Client: The target is a NIPSNAP domain-containing protein from Burkholderiaceae.

Target sequence: MIIELRTYKLKVGALEQYVRLYREHGYALQSRALGEPLGWYTVDGGILSTVISLWRYDSHEDRAQKRANLAANQDWQAYLREVSPLFEAMNNQFLVPIQLGAEART

Starting nanobody sequence: EVQLVESGGGVVQPGRSLRLSCAASGFYLGAFSMHWVRQAPGKGLEWIGNIDLIGKTHYNPSLKSLVTISRDDSTNTLYLQMNSLRAEDTAIYYCARADDDVDSRSVAALAYWGKGTLVTVSS

The predicted pose of the binder on its target:
């Protein structure tokens, strides 16, 4: 299992518009292809005008297949063309969970 | 159908400049991270750089001063400008598309490739 942390920094003043477009045009397409995200957040302190999302996959191969399916969707491509002017930067990180207690409790 | 067609290769003298084109069809070029990769005779693939969907470019540090990547969304075309060409820049040049909107700087992440265009730098 892998976790992907995605960070999108929006241009000044663009955060609210991005969130509306994602809600209206992006979320259903993305969640249908990738599954429901573990979470979606805005940053309340630190690097403002920033959205963070967390995604769970069974493996890098599972992620690659799901993202290929998403990329092929023409409505997703149209959504990305609409929102890309609102971004200032994009980044991701791949995380491996650290086992801290769930299995140890049994 | 996703297609990528490179053009603009040929024979060029050392020290000269050359601009390669990559015509994209079957997808919106501006929705993807688009990459240039080259392969010199008898060598492995070498990543040159990319342009992401927000228009930011990233380059292989060894090539950074010699190349510029750009795109024209209205013609769905990717460009590679190469300057001060040397004999070691002789290679087949490919354009490629990643399936992820976040920057990938690895040739292993590239899903679709053109057939390439040959650049020969010789006097």
């Amino acid at each position: 299992m892998i976790i992907e942390l995605r960070t999108y920094k929006l241009k000044v003043g663009a955060l609210e518009q991005y969130v509306r477009l994602y809600r209206e045009h992006g979320y259903a397409l993305q969640s249908r292809a990738l599954g429901e995200p573990l979470g979606w957040y805005t940053v309340d302190g630190g690097i403002l005008s920033t959205v963070i999302s967390l995604w769970r996959y069974d493996s890098h191969e599972d992620r690659a297949q799901k993202r290929a399916n998403l990329a092929a969707n023409q409505d997703w491509q149209a959504y990305l063309r609409e929102v890309s002017p609102l971004f200032e930067a994009m980044n991701n990180q791949f995380l491996v969970p650290i086992q801290l207690g769930a299995e140890a409790r049994t | 159908e996703v297609q990528l067609v490179e053009s603009g290769g040929g024979v060029v003298q050392p020290g000269r400049s050359l601009r390669l084109s990559c015509a994209a069809s079957g997808f919106y070029l501006g929705a993807f991270s688009m990459h240039w990769v080259r392969q010199a005779p008898g060598k492995g693939l070498e990543w040159i750089g990319n342009i992401d969907l927000i228009g930011k470019t990233h380059y292989n540090p060894s090539l950074k001063s010699l190349v510029t990547i750009s795109r024209d969304d209205s013609t769905n075309t990717l460009y590679l400008q190469m300057n001060s060409l040397r004999a070691e820049d002789t290679a087949i040049y490919y354009c490629a598309r990643a399936d992820d909107d976040v920057d990938s700087r690895s040739v292993a992440a590239l899903a679709y490739w053109g057939k390439g265009t040959l650049v020969t730098v010789s006097s």

Consultant: Every structure and every verdict on binding here is a computed prediction, not a measurement.

Client: Numbering sequentially along each chain, what does the binder edit Val102Asp do?

Consultant: Expected binding stays about the same. This CDR3 position trades contact with the target's Arg6, Asn91 and Asn92 for a salt bridge to its Arg63. CDR2 loses some packing, which may offset the gain, and the start remains our reference.

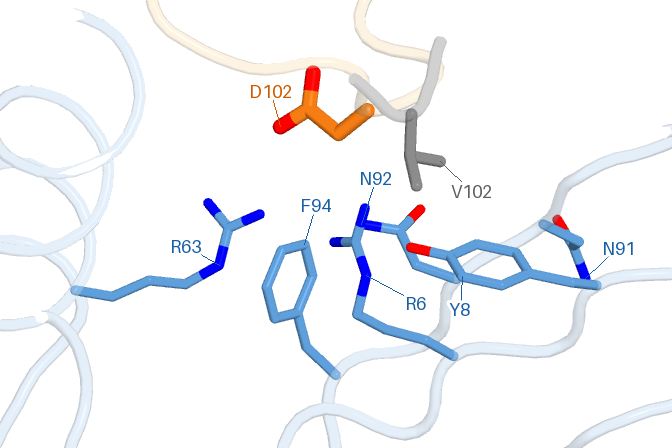
Val102Asp, with the old side chain gray, the new one orange and target residues, including Arg6, Arg63 and Asn92, blue. Throughout, dashed lines are the polar contacts of just the one model drawn; the text counts only contacts that most of the models share.

Client: What about Phe32Ile in CDR1?

Consultant: That design is expected to be a far weaker binder. Phe32 rests against the target's Ala71 and Gln77, and with isoleucine no reliable complex emerges. A smaller, branched side chain probably cannot cover that helical surface as the ring does.

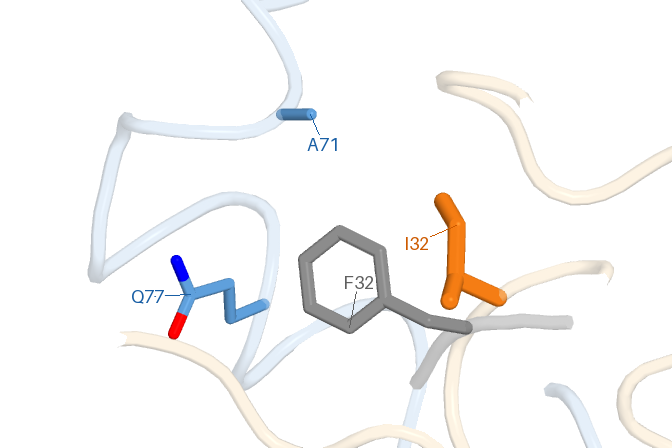
Phe32Ile beside target residues Ala71 and Gln77.

Client: And Ile54Phe, Lys56Arg and Asp99Ser together?

Consultant: Much weaker binding is predicted. In the reference, Ile54 touches the target's Ser84, Phe87, Glu88 and Met90, Lys56 hydrogen-bonds to that glutamate's backbone, and Asp99 meets the target's Ala68 and Ala71. The variant cannot be placed with confidence, and this design alone cannot apportion blame.

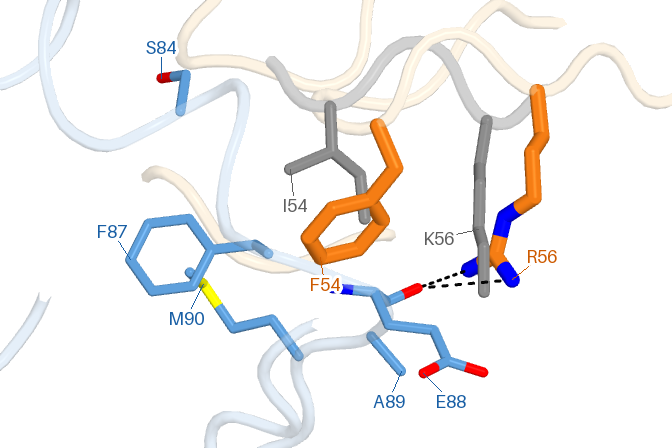
Ile54Phe and Lys56Arg near target residues Ser84, Phe87, Glu88 and Met90.

Client: How does Asp99Leu fare?

Consultant: It is expected to bind about as well as the reference. Leucine keeps the contact with target Ala68 and exchanges Ala71 for Ala64 and Arg67 along the same helix, so the negative charge here looks dispensable.

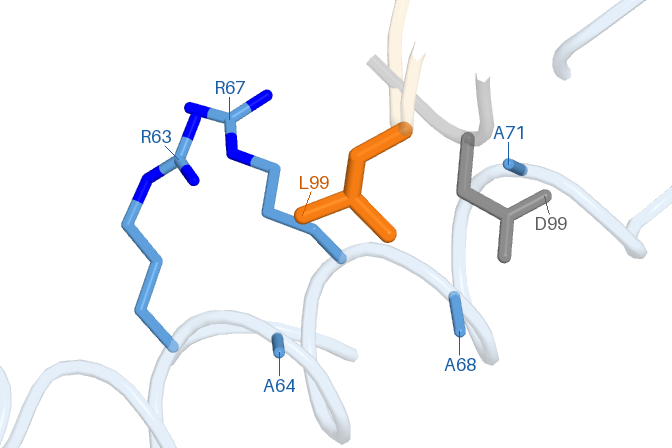
Asp99Leu with target residues Ala64, Arg67, Ala68 and Ala71.

Client: What if the charge is reversed, with Asp99Lys?

Consultant: Again, predicted binding hardly moves. Lysine only grazes target Ala68, while the contact with target Ala71 and some CDR2 packing disappear. That suggests the side-chain contacts at position 99 contribute little.

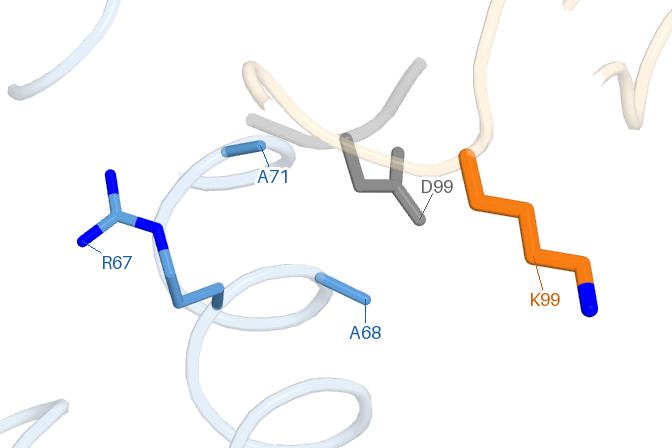
Asp99Lys with target residues Arg67, Ala68 and Ala71.

Client: What comes of Asp101Glu, Val102Thr and Val107Ile, all in CDR3?

Consultant: Neither a stronger nor a weaker binder is expected. Glu101 keeps the salt bridges to the target's Arg6 and Arg67 and the hydrogen bond to its Tyr8, and also reaches its Leu80. However, Thr102 retains only target Asn92, and binder Asp100 stops packing against target Arg67. Position 107 makes no lasting contact either way.

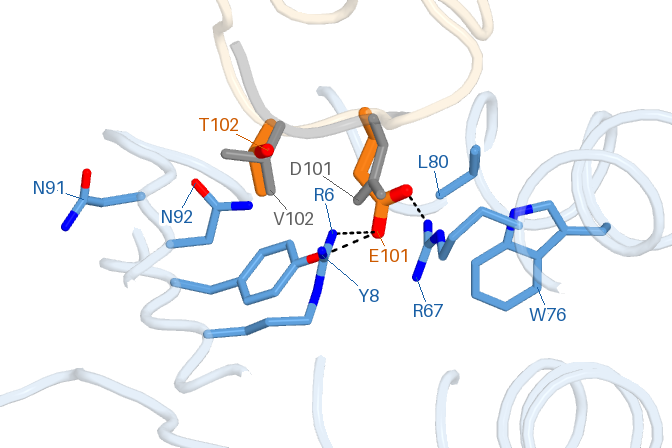
Asp101Glu and Val102Thr among target residues Arg6, Tyr8, Arg67, Leu80 and Asn92.

Client: And Ile54Phe by itself?

Consultant: This is expected to be a far weaker binder, with no trustworthy pose. The ring may be too bulky for isoleucine's place beside the target's Phe87 and Met90. This edit could by itself account for the loss when it came with Lys56Arg and Asp99Ser.

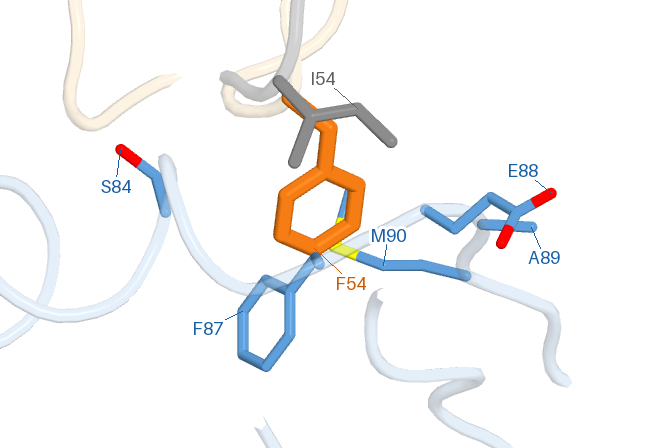
Ile54Phe laid onto the reference pose, near target residues Ser84, Phe87 and Met90.

Client: What about Tyr28Pro, Ile54Leu and Val102Glu?

Consultant: The prediction is a much weaker binder. Tyr28 lies against the target's Gln77 and Arg81, with a backbone hydrogen bond to that glutamine. Proline could disturb this, but no convincing complex forms, and the other two edits also replace contact residues, so the cause stays open.

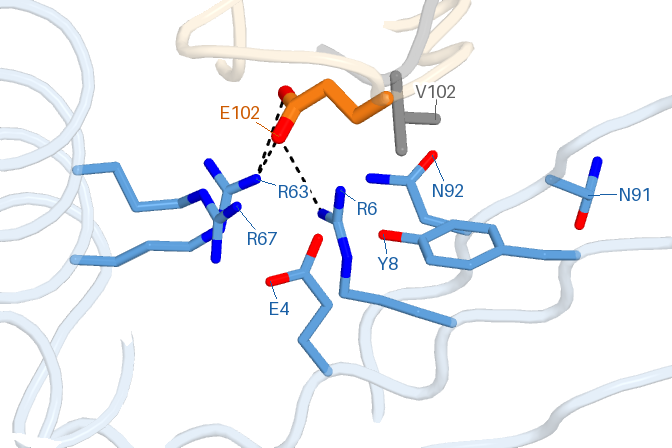
Val102Glu near target residues Arg6, Arg63, Arg67 and Asn92.

Client: How does Asp100Trp do?

Consultant: Binding is expected to be far weaker. In the reference, Asp100 forms salt bridges with the target's Arg6, Arg63 and Arg67, despite its Glu4 lying close by. Tryptophan removes the charge and adds bulk, either of which may explain why the binder finds no settled position.

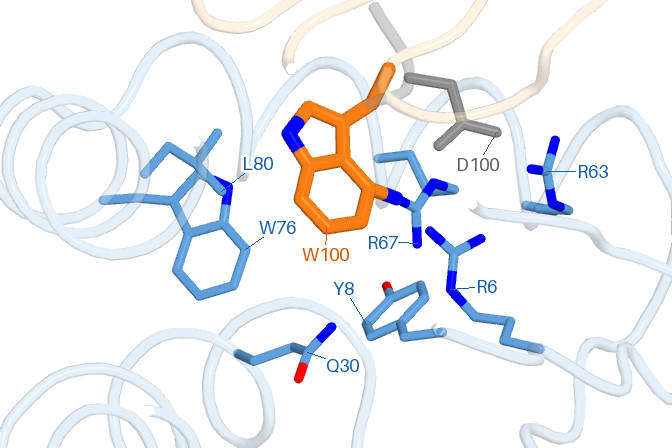
Asp100Trp among target residues Arg6, Arg63, Arg67 and Trp76.

Client: And Tyr28Phe?

Consultant: Predicted binding is essentially unchanged, so the start is still the reference. Phenylalanine keeps the backbone hydrogen bond to target Gln77 and the contact with target Arg81. It packs less against the glutamine, and binder Ile54 leaves target Glu88, but the hydroxyl appears unnecessary.

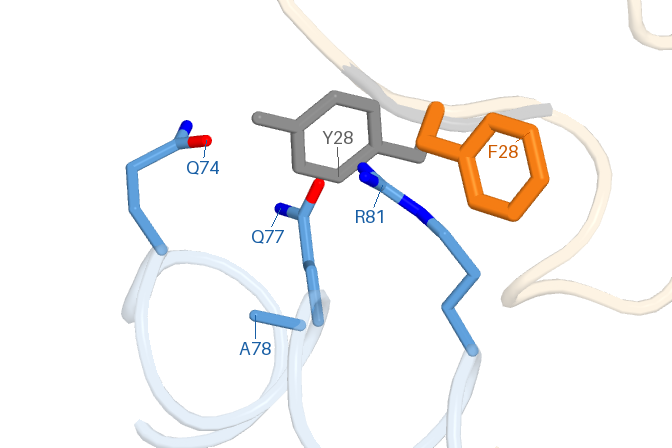
Tyr28Phe beside target residues Gln77 and Arg81.

Client: What happens with Asp52Asn, Asp99Pro and Val102Asp?

Consultant: This design is expected to be a far stronger binder, and all three edits carry forward into a new reference. Asp102 now pairs with both Arg63 and Arg67 of the target. Position 52 leaves target Met90, and Pro99 only brushes target Ala68 and Ala71. In CDR2, Leu53 gains target Phe87, while Ile54 sheds some contacts and Lys56 loses its hydrogen bond.

Val102Asp alone was neutral, so at least one companion edit matters. Proline might shape CDR3 so that the acid reaches both arginines, but no design separates its effect from that of Asn52.

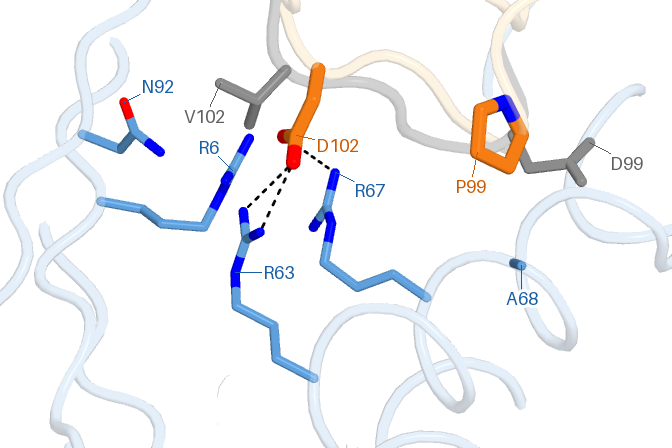
Val102Asp and Asp99Pro, with the old binder laid onto the new pose, near target residues Arg63, Arg67 and Ala68.

Client: From there, what does Asp102Glu do?

Consultant: A stronger binder is expected, and it becomes the reference. Glutamate keeps the salt bridges to the target's Arg63 and Arg67, although it comes near the like charge of its Glu4. The partners are the same, so the extra length may simply allow better geometry.

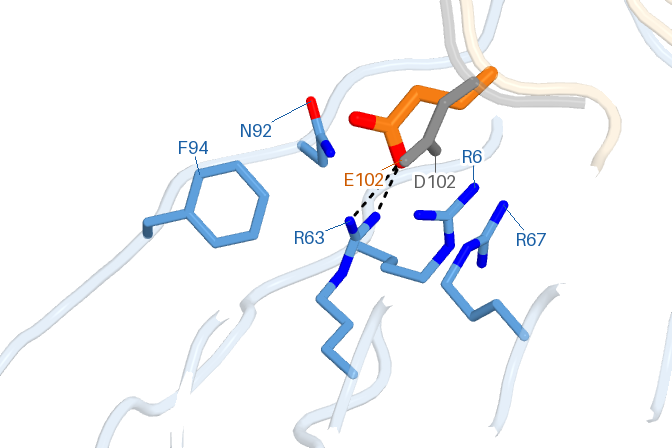
Asp102Glu with target residues Arg6, Arg63 and Arg67.

Client: And Glu102Val, restoring the starting residue?

Consultant: Expected binding becomes far weaker. Valine cannot form either salt bridge, and the pose is no longer dependable. The start accommodated valine, so the arrangement with Asn52 and Pro99 seems to rely on an acid here.

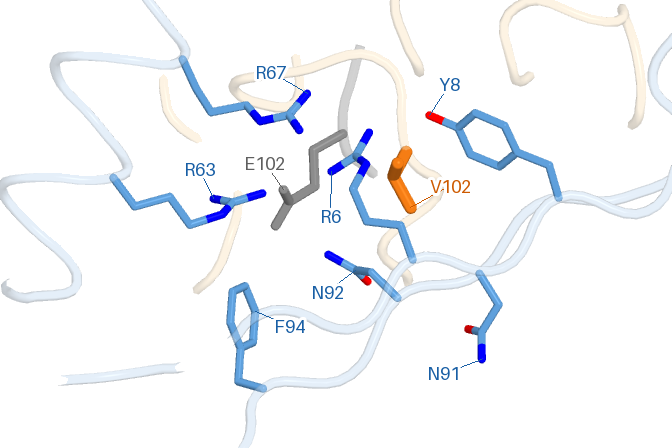
Glu102Val near target residues Arg63, Arg67 and Asn92.

Client: What about Phe32Asn?

Consultant: It is predicted to be a much weaker binder. Asparagine hydrogen-bonds to target Gln77 but gives up the ring's packing, and the binder shifts. CDR3 gains salt bridges, yet the binder's Ala31 and Leu53 lose target Gln77 and Leu80 respectively, and framework Asp73 loses its backbone hydrogen bond to target Arg81. Taken with Phe32Ile, this suggests the ring anchors the pose.

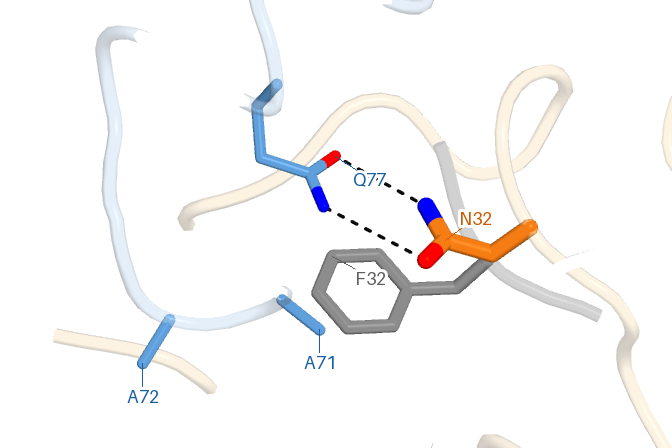
Phe32Asn beside target residues Ala71, Ala72 and Gln77.

Client: How does Asp101Glu fare on its own?

Consultant: Here a far weaker binder is expected. Glutamate keeps the salt bridge to target Arg67 and adds contacts with its Arg6 and Leu80, but binder Glu102 loses Arg67 and binder Asp73 loses its hydrogen bond. The edit was tolerated in the earlier design containing Thr102, so the longer side chain may now compete with Glu102.

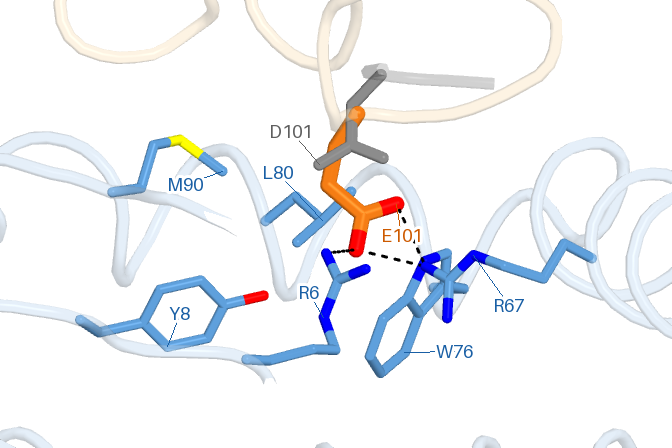
Asp101Glu among target residues Arg6, Tyr8, Arg67 and Leu80.

Client: And Leu53Val in CDR2?

Consultant: Modelled binding is much weaker. Leucine spans the target's Leu80, Ser84, Phe87 and Met90, whereas valine reaches only Met90, and binder Ala31 also comes away from Leu80. Valine seems too short for this largely hydrophobic patch.

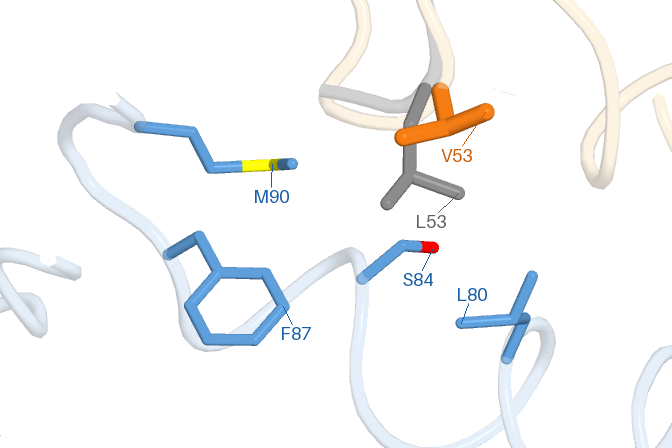
Leu53Val with target residues Leu80, Ser84, Phe87 and Met90.

Client: What do Gly55Arg, Ala98Gly and Glu102Asp give?

Consultant: They are expected to give a far weaker binder. Positions 55 and 98 have no stable target contact before or after, but position 102 loses both salt bridges, and packing against target Leu80 and Arg67 loosens. Aspartate made those bridges earlier, so the other edits probably contribute, perhaps through glycine making CDR3 more flexible.

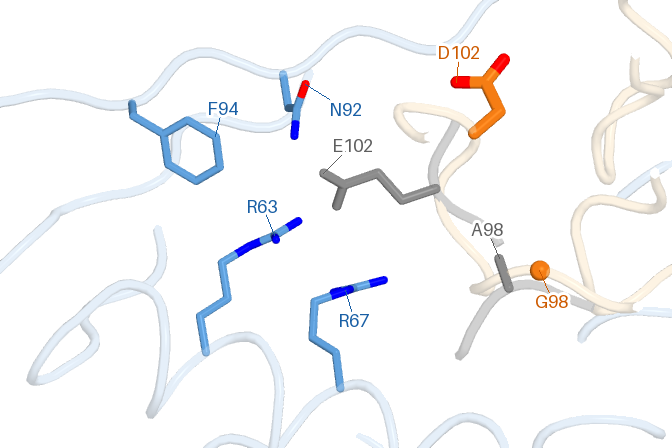
Glu102Asp and Ala98Gly with target residues Arg63, Arg67, Asn92 and Phe94.

Client: What about Tyr28Arg, Asp101Pro and Glu102Met?

Consultant: Far weaker binding is predicted, without a credible pose. The edits remove the ring lying against target Gln77 and Arg81 and two acids that engage the target's arginines. Losing the acid at 102 fits the Glu102Val result, though the shares cannot be separated.

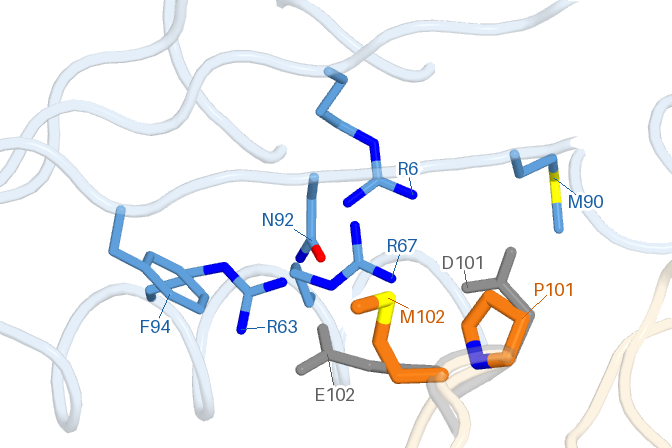
Glu102Met and Asp101Pro laid onto the reference pose, near target residues Arg6, Arg63 and Arg67.

Client: Which design comes out best overall?

Consultant: The one carrying Asp52Asn, Asp99Pro and Val102Glu. It is expected to be a far stronger binder than the start, with moderate confidence in its modelled interface.

Its sequence: EVQLVESGGGVVQPGRSLRLSCAASGFYLGAFSMHWVRQAPGKGLEWIGNINLIGKTHYNPSLKSLVTISRDDSTNTLYLQMNSLRAEDTAIYYCARAPDDEDSRSVAALAYWGKGTLVTVSS

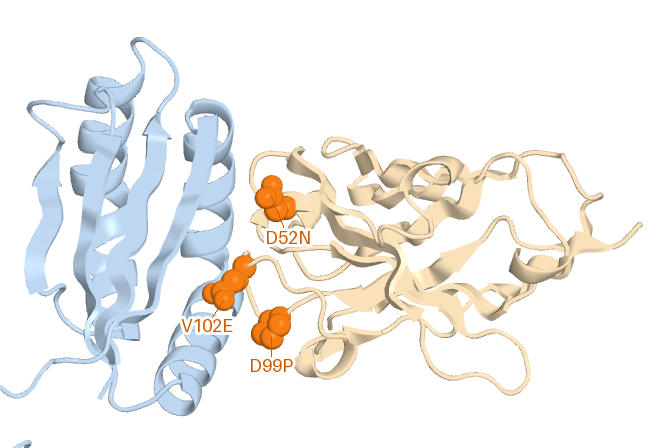
The whole final complex, with the target pale blue, the binder pale orange and the side chains that differ from the start as orange spheres.

Client: So what does this target want from a binder?

Consultant: The predictions favor an acidic CDR3 facing the target's arginines. The binder's Asp100 and Asp101 pair with target Arg67, and position 102 bridges target Arg63 and Arg67. Glutamate does best there, though an acid shows a benefit only in designs that also carry Asn52 and Pro99.

They also favor closely fitted hydrophobic side chains: Phe32 against target Ala71 and Gln77, and Leu53 and Ile54 on the patch around target Phe87 and Met90. In the starting background, position 28 accepts tyrosine or phenylalanine, and position 99 tolerates quite different side chains.

They argue against replacing the ring at 32, shortening Leu53, or putting a bulky aromatic at 54 or 100. Once Glu102 is in place, they also disfavor removing its charge or lengthening Asp101, even though the longer acid adds contacts of its own.